# Editing an antibody Fv against a lipoyl-binding domain

The binder covers a largely strand-built surface of a lipoyl-binding domain-containing protein from Chloroflexota, where acidic side chains lie among hydrophobic ones. All structures and outcomes here are model predictions, not experimental results.

Target: MALIEVKMPKYGMTMTHGIIAKWHVSEGDHIEKGQPLLTIETEKVSTDLEAPASGTVVELTFAQDDEAEVGAVIAYIEES

Starting Fv: VH: QVQLVQSGGGLVKPGGSLRLSCAASGFNFRYSFMSWIRQAPGKGLEWVSDIERGSDEAEYADFVKGRLTISRDNVKNSMYLHMNSLRVEDTAVYYCARLIPSKAVWGQGTLVTVSA VL: EIVMTQSPGTLSLSPGETATLSCRASQMVSKFYLAWYQQRRGQAPRLLIYGASKRHTDTPDRFRGSGSGTDFILTISRLEPEDFAVYYCQYRDDGPATFGQGTKLEIK

Predicted starting complex, target first:
């Protein structure tokens, strides 16, 4: 079993941070690889970030409506 | 009901030892980053130690290296601070805490008094 | 090592007044990892503000955080008796948590 870090992605060359517009899961939920995990908003785009692995959501590091820097860990998944 | 419940403090002579306990509930303890923070009487908050997610890998403040050891027991959902070679300046309330960017959970604090 | 310096050390005010608490970092820091804690006598610290300006759950709207770079401010409007406490700023990105030395807000 592995602990998977989910990081705030970089969607544009000048992007420094993104907003977590919506979490589609709660801590303790099961999620499947490819399932929408959250909606990220930037100045230019709004898009879903999909779960990179199937497993249990361990921690959501930032709340809905929070800002997080590119590269910050925003969630942890325990891979099943 | 996310909660950290502490125990194990007390009075000890210089050079003595204690083990502080921190029992966790309401969250995934095994994969949580956890910390010990202390506060000497009438003084501010001071970082002591961290333990990594899913392991016993740890970091320590310089003033406690070699004397304090942090550990976790994922069966009991408990974190420990093993304290050795205690000095009078170690007298403080010791808090266990889960501190992440958007959340903080603190234990109630455990008083350690080191006195001749 | 980043050092957080708070001022004033003690602030004496009456209920209904506005308190302004300052926290200065020794170097540029990311505001996304800057937090404010309240500690009432005999209690554990309580998270009030995170990300420099985001109110944590149950933090009254009279508590407002601001700032970036090296200078951060906590403003408490319409002071109530329960606001009489010590306030700490705290910074932690991926290293040790660094706390300011605290500002004691006492009722005049």
């Amino acid at each position: 079993m592995a602990l998977i870090e989910v990081k705030m992605p970089k969607y544009g060359m000048t992007m420094t941070h993104g907003i977590i517009a919506k979490w589609h899961v709660s801590e303790g939920d099961h999620i499947e690889k490819g399932q929408p995990l959250l909606t990220i908003e930037t100045e230019k785009v709004s898009t879903d970030l999909e779960a990179p692995a199937s497993g249990t959501v361990v921690e959501l590091t930032f709340a809905q409506d929070d800002e997080a820097e590119v590269g910050a860990v925003i969630a942890y998944i325990e891979e099943s | 009901q996310v909660q950290l419940v502490q125990s194990g403090g007390g009075l000890v002579k210089p050079g003595g030892s204690l083990r502080l306990s921190c029992a966790a509930s309401g969250f995934n303890f095994r994969y949580s980053f956890m910390s010990w923070i202390r506060q000497a009487p009438g003084k501010g908050l001071e970082w002591v130690s961290d333990i990594e997610r899913g392991s016993d890998e740890a970091e320590y403040a310089d003033f406690v290296k070699g004397r304090l050891t942090i550990s976790r027991d994922n069966v009991k959902n408990s974190m420990y601070l093993h304290m050795n070679s205690l000095r009078v300046e170690d007298t403080a309330v010791y808090y266990c805490a889960r501190l992440i960017p958007s959340k903080a959970v603190w234990g109630q604090g455990t008083l350690v008094t080191v006195s001749a | 090592e980043i050092v957080m310096t708070q001022s004033p050390g003690t602030l004496s005010l009456s209920p209904g007044e506005t308190a302004t608490l300052s926290c200065r970092a020794s170097q540029m820091v990311s505001k996304f990892y800057l937090a404010w804690y309240q500690q009432r006598r005999g209690q554990a610290p309580r998270l009030l503000i995170y990300g420099a300006s985001k109110r944590h759950t149950d933090t009254p709207d009279r508590f407002r955080g601001s700032g970036s770079g090296t200078d951060f401010i906590l403003t408490i409007s319409r002071l109530e008796p329960e606001d009489f406490a010590v306030y700490y700023c705290q910074y932690r990105d991926d290293g040790p948590a660094t706390f300011g030395q605290g500002t004691k807000l006492e009722i005049k």

Binder residues carry the prefix H: (heavy chain) or L: (light chain), and target residues carry none. Numbering is sequential along each chain. Each step is compared with the working design, the best so far.

## S to L at position H:102, K to N at position L:31

With these edits, binding is expected to decrease sharply. H:S102, in CDR-H3, hydrogen-bonds to the T61 backbone and rests against F62, while L:K31 only grazes E67. Leucine lacks the serine hydroxyl, but the variant cannot be placed reliably, and neither edit can be singled out.

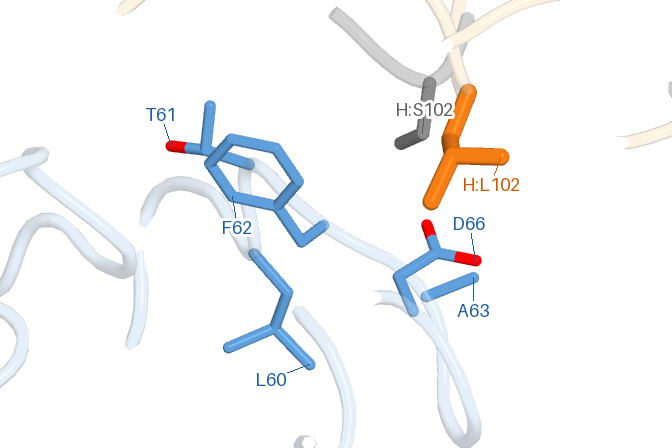
S to L at position H:102 near T61 and F62, overlaid on the earlier pose, with the old side chain gray, the new one orange and target residues blue. Dashes in these pictures mark polar contacts in a single prediction; the text follows the consensus of the predictions, so the two can differ.

## F to L at position H:33, K to R at position L:31

This pair is predicted to make the binder grip the target better. L:R31, in CDR-L1, forms a salt bridge with E67, and L:Y33 now meets F62. Position H:33 has no stable contact before or after. Arginine's broad charged group plausibly suits E67, though its effect is not isolated. Both edits enter the working design.

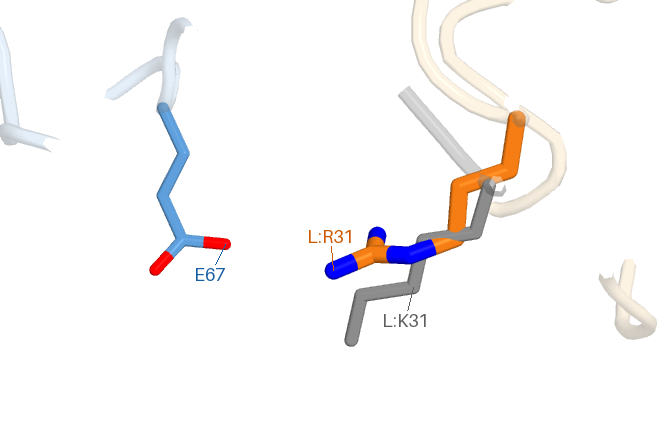
K to R at position L:31, beside E67.

## S to A at position H:102

With this edit, the modelled complex seems more loosely bound. Alanine keeps the main-chain hydrogen bond with T61 and the contact with F62, but the side-chain bond to the T61 backbone disappears. The comparison suggests that the hydroxyl itself contributes.

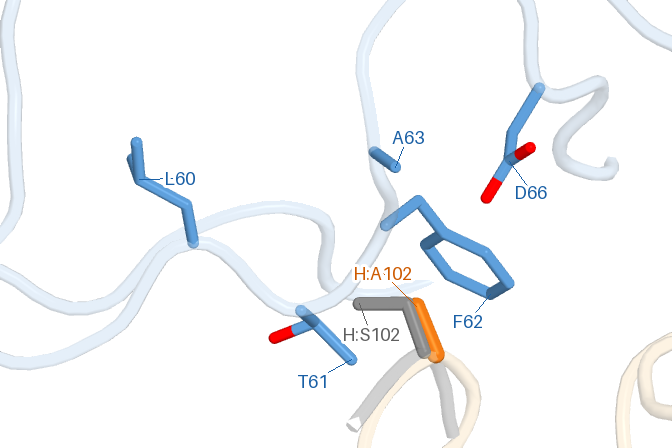
S to A at position H:102, near T61 and F62.

## I to L at position H:100, S to D at position L:30

These edits likely make a much looser binder. In the working design, H:I100 lies against E59 and L:S30 brushes E69. Aspartate could repel E69, and leucine shifts the side-chain branch point, but the variant's placement is too uncertain to test either idea.

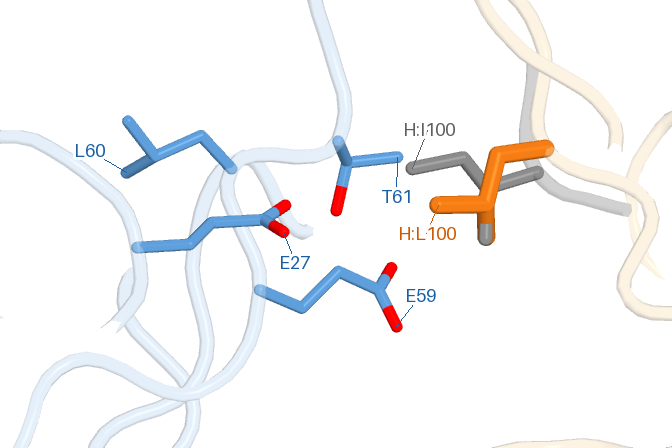
I to L at position H:100, near E27 and E59.

## F to H at position L:32

Introduced into the working design, this edit greatly loosens predicted binding. L:F32 spans H17, E67 and E69. Histidine touches and hydrogen-bonds to E67 but leaves the others, and the L:R31 salt bridge to E67 is lost. A broad nonpolar ring appears more useful here than an added polar bond.

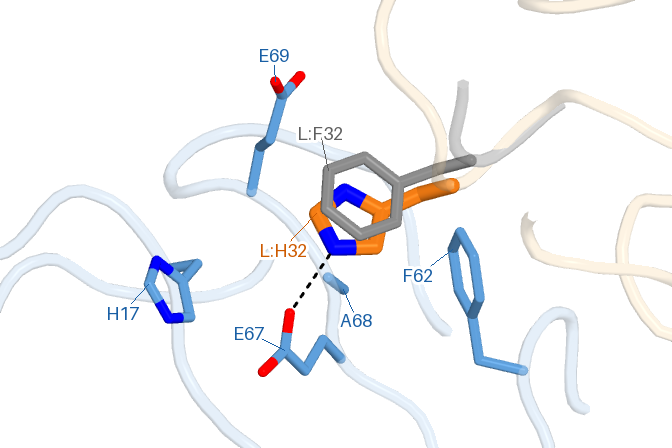
F to H at position L:32, among H17, E67 and E69.

## R to Y at position H:30, I to F at position H:100

The predicted interaction suffers badly. H:R30 has no stable contact at this stage, whereas H:I100 meets E59. A rigid ring might crowd the CDR-H3 contact, but no dependable structure emerges to separate the edits.

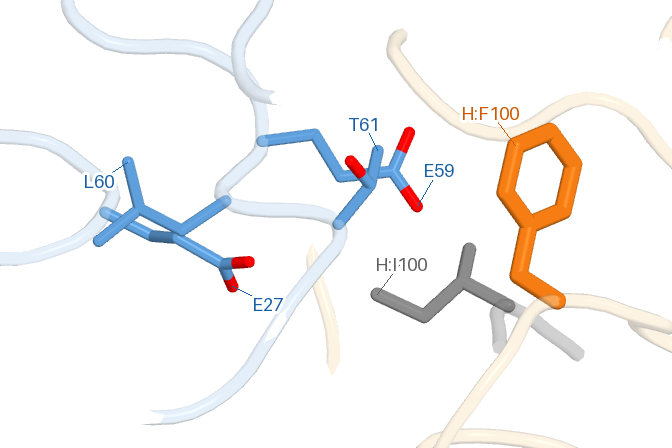
I to F at position H:100, near E59 and T61.

## Y to A at position H:31, K to R at position H:103

Binding of this variant is expected to stay about level. H:A31 touches V58 where tyrosine lay against E78, and H:R30 gains a salt bridge to E78, perhaps compensating. H:R103 keeps lysine's salt bridge with E27, so either cation seems able to serve. Neither edit is carried forward.

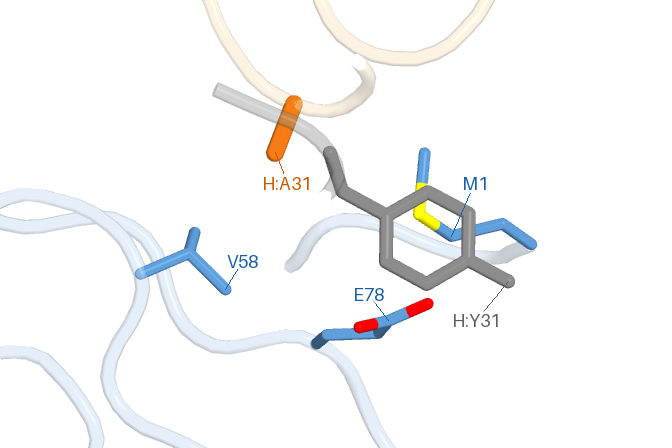
Y to A at position H:31, near V58 and E78.

## K to V at position L:54

This edit is predicted to make the binder hold the target less well. L:K54, in CDR-L2, forms a salt bridge with D66, which the short, uncharged valine scarcely reaches. Leaving D66 without a positive partner is the probable cost.

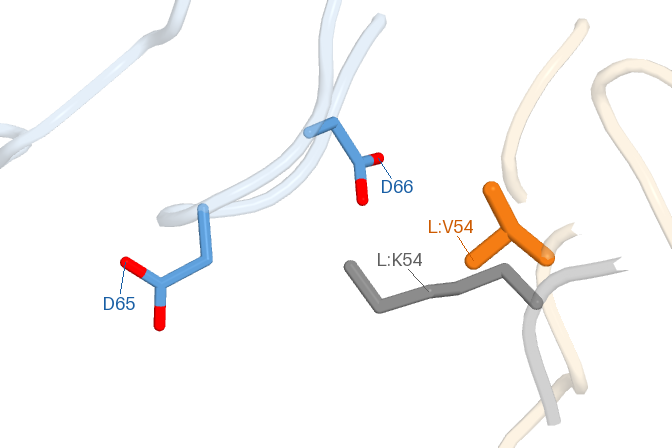
K to V at position L:54, beside D65 and D66.

## N to F at position H:28

With this edit, the modelled complex seems more tightly bound. Asparagine in this CDR-H1 position contacts only G28, whereas phenylalanine covers E27, G28, T56 and V58. H:R30 also gains a salt bridge to E78. Glycine's lack of a side chain plausibly leaves room for a flat ring to bury the neighbouring threonine and valine. The edit joins the working design.

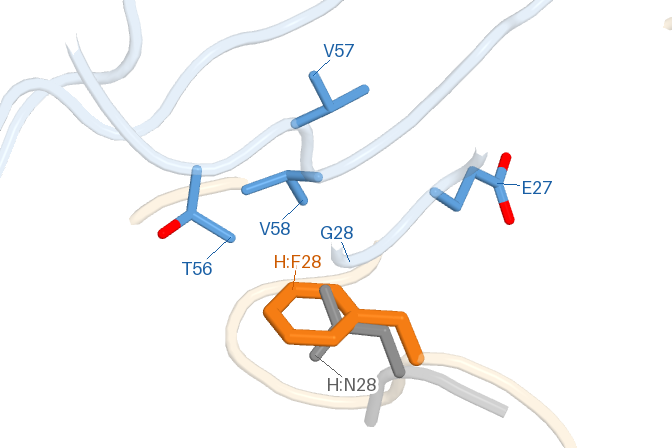
N to F at position H:28, near E27, G28, T56 and V58.

## R to N at position H:53, F to H at position L:32

Together these edits likely yield a far looser binder, and its position on the target is unresolved. H:R53, in CDR-H2, forms a salt bridge with E59 and hydrogen-bonds to Y76, lying against both. Asparagine lacks that reach and charge. However, L:H32 is already costly alone, so the heavy-chain edit's share is unknown.

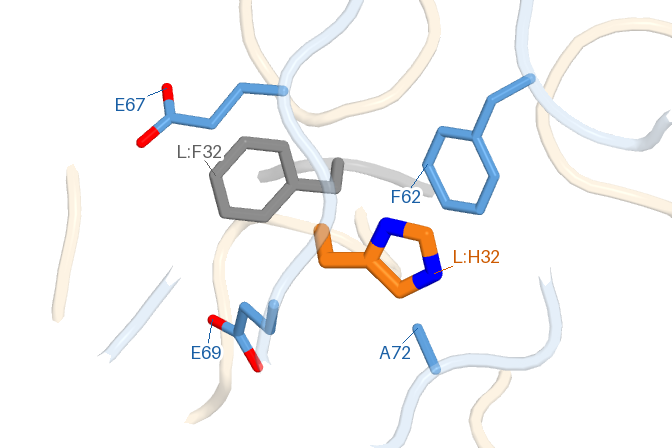
F to H at position L:32, near E67 and E69.

## G to S at position H:54, S to Q at position L:30

In the working design, these edits loosen computed binding substantially. The main-chain hydrogen bond from H:G54 to M1 disappears, and L:Q30 touches E69 without serine's hydrogen bond. H:F28 leaves E27 and H:R53 loses its close fit against E59. New contacts, from H:Y31 and H:R53 to L3 and from H:R98 to E59, apparently do not compensate. Either larger side chain could shift the binder.

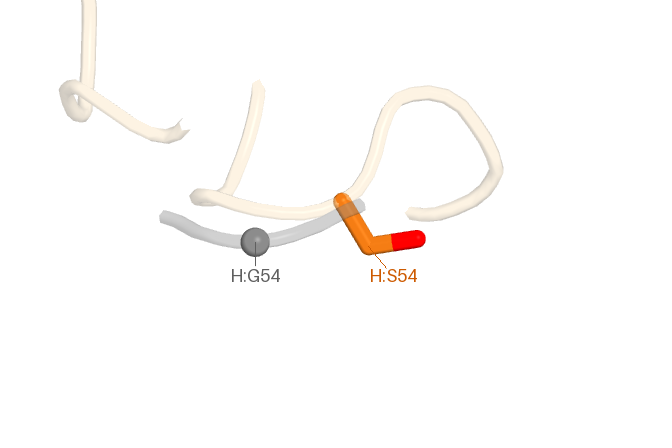
G to S at position H:54, with the old binder overlaid on the new pose and no target residue near enough to draw.

## F to M at position H:28, K to S at position L:54

The modelled interaction suffers heavily. Methionine keeps T56 and V58 but gives up E27 and G28, while serine loses the bonds to D66 and the D65 backbone. H:Y31 gains contacts, but the H:R98 salt bridge to E27 and the L:Y33 contact with F62 vanish. Reduced coverage and lost charge may both contribute.

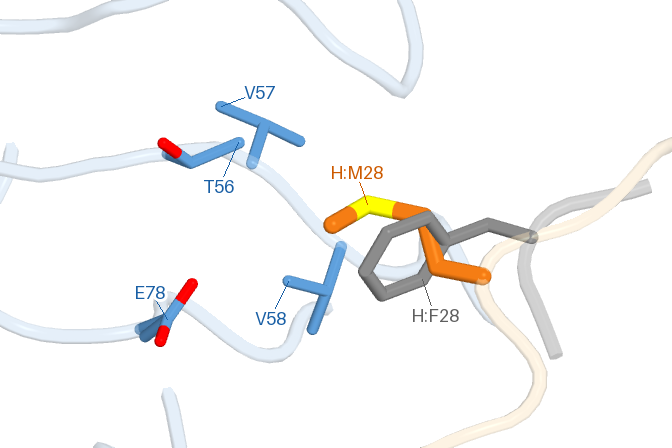
F to M at position H:28, near T56 and V58, with the old binder overlaid on the new pose.

## S to G at position H:102, F to Y at position L:32

Binding is expected to fall steeply with this pair. Glycine loses the hold on T61 and F62, and H:F28 slips off E27. L:Y32 adds contact with H17 and a hydrogen bond to E67, and H:K103 bonds to the L60 backbone. Loss of the serine anchor may outweigh these additions, although tyrosine could also contribute.

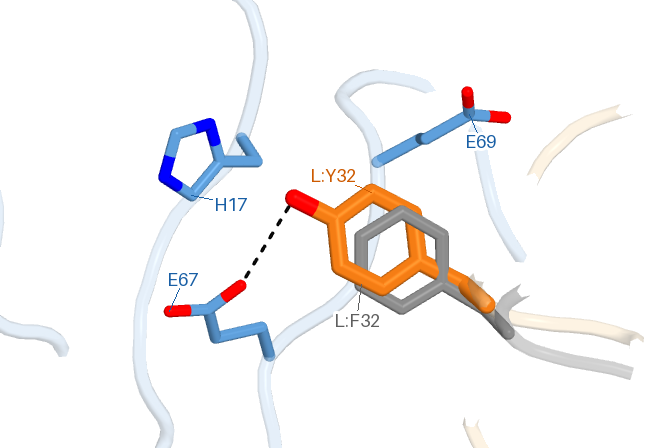
F to Y at position L:32, among H17, E67 and E69.

## S to Q at position H:102

This edit is predicted to make the binder much weaker. Glutamine hydrogen-bonds to the L60 and T61 backbone and touches F62 and A63. Yet the main-chain bond with T61 is lost, as is the L:Y33 contact with F62. The longer side chain probably holds the loop away from the target backbone.

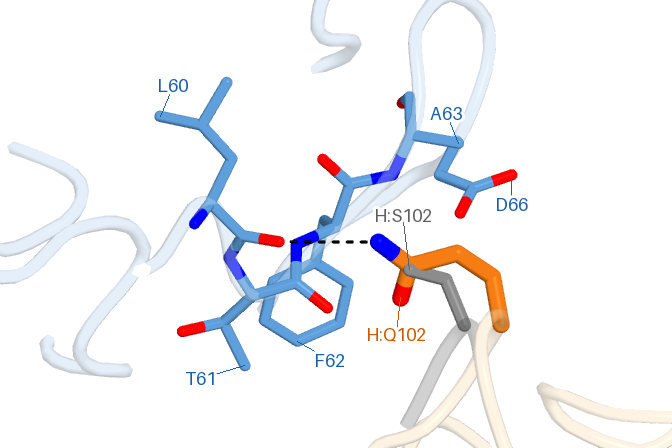
S to Q at position H:102, near L60, T61, F62 and A63.

## Y to R at position L:50, H to F at position L:56

With these edits, the complex seems more tightly bound in the model. At framework position L:50, a salt bridge to D66 replaces tyrosine's hydrogen bond, while L:K54 gives up its own bridge to D66. H:S102 now reaches A63 and the L60 backbone, and L:F32 reaches A68. Neither residue at L:56 makes stable contact, so arginine is the likelier, though unproven, cause. Both edits are carried forward.

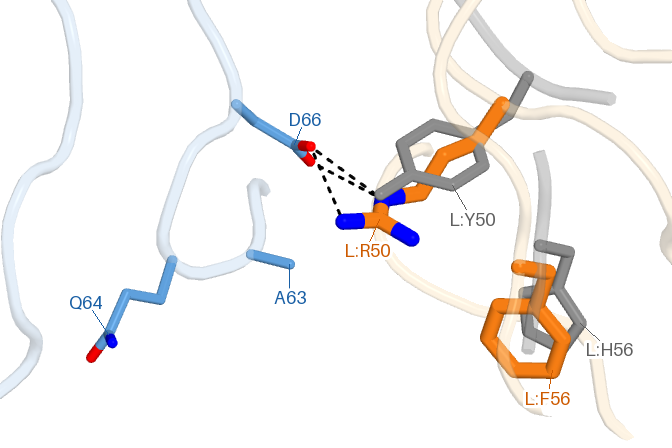
Y to R at position L:50 and H to F at position L:56, with A63, Q64 and D66.

## R to W at position H:53, S to M at position H:102

This combination likely gives a much looser binder, with no trustworthy placement. Tryptophan cannot reproduce the H:R53 salt bridge to E59, and methionine lacks the hydroxyl that bonds to the L60 and T61 backbone. Either loss could matter.

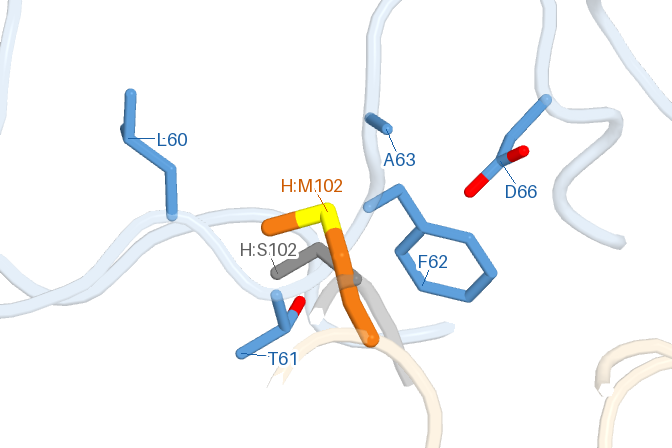
S to M at position H:102, near L60, T61 and F62.

## R to Y at position H:30, P to K at position H:101

Added to the working design, these edits loosen predicted binding. H:Y30 touches and hydrogen-bonds to E78 in place of a salt bridge. H:K101 meets T61 and F62 as proline does, but H:G54 loses its bond to M1. Lost charge pairing or a more flexible CDR-H3 could be responsible.

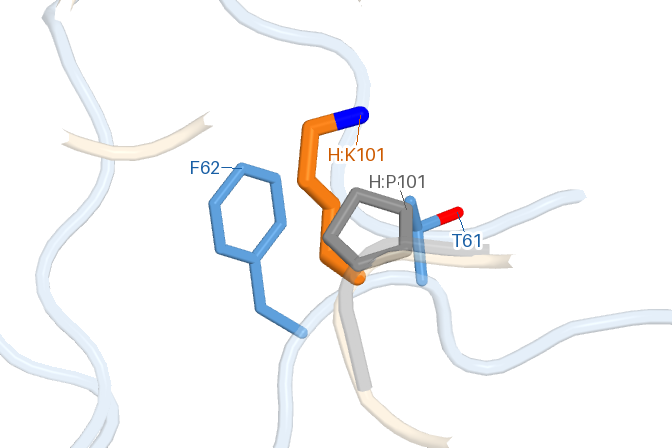
P to K at position H:101, beside T61 and F62.

## F to Y at position L:32, R to F at position L:50

The computed interaction suffers severely. L:Y32 hydrogen-bonds to E67 but leaves H17 and A68, and L:F50 touches D66 without a salt bridge. H:S102 also loses its bond to the L60 backbone and its main-chain bond with T61. D66 again lacks a charged partner, a plausible cause that cannot be separated from the tyrosine edit.

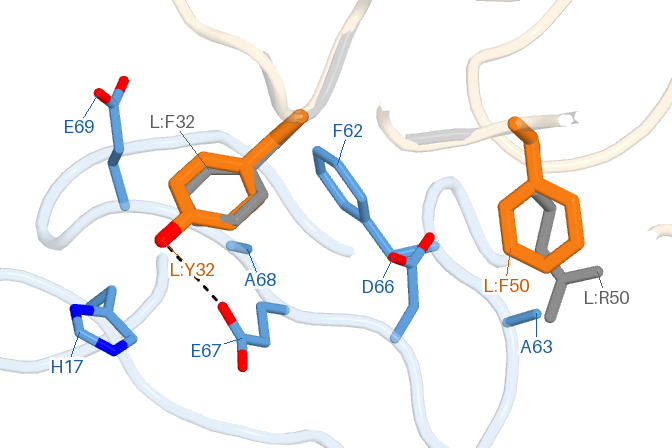
F to Y at position L:32 and R to F at position L:50, with H17, D66, E67 and E69.

## The final design

The best design carries H:F28, H:L33, L:R31, L:R50 and L:F56. Its interface is modelled with confidence, and it is predicted to bind far better than the starting Fv.

Final Fv: VH: QVQLVQSGGGLVKPGGSLRLSCAASGFFFRYSLMSWIRQAPGKGLEWVSDIERGSDEAEYADFVKGRLTISRDNVKNSMYLHMNSLRVEDTAVYYCARLIPSKAVWGQGTLVTVSA VL: EIVMTQSPGTLSLSPGETATLSCRASQMVSRFYLAWYQQRRGQAPRLLIRGASKRFTDTPDRFRGSGSGTDFILTISRLEPEDFAVYYCQYRDDGPATFGQGTKLEIK

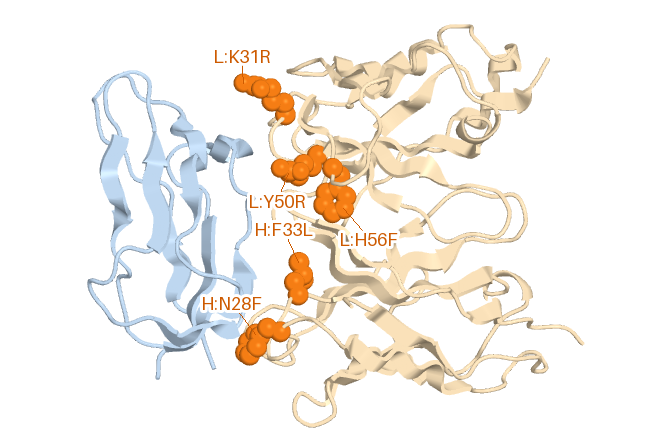
The final complex, with the target pale blue, the binder pale orange and side chains that differ from the start as orange spheres.

## What the target wants from a binder

The predictions favor positive partners for the acidic surface: L:R50 for D66, L:R31 for E67, H:R53 for E59, H:R30 for E78, and H:R98 and H:K103 for E27. Single-edit support is clearest for D66, whose partner can apparently sit at L:54 or L:50.

They also favor phenylalanine at H:28, over G28, T56 and V58, and at L:32, across H17 and E67 to E69. At H:102, serine appears to supply both small size and a hydroxyl for the backbone around T61. H:G54, H:I100, H:P101 and L:S30 seem worth keeping, although they change only in paired edits, while H:31 and H:103 appear more tolerant.

The predictions argue against enlarging or trimming H:S102, placing a polar ring at L:32, and leaving D66 without a cation. A new hydrogen bond does not appear to repay the loss of broad packing or close backbone pairing.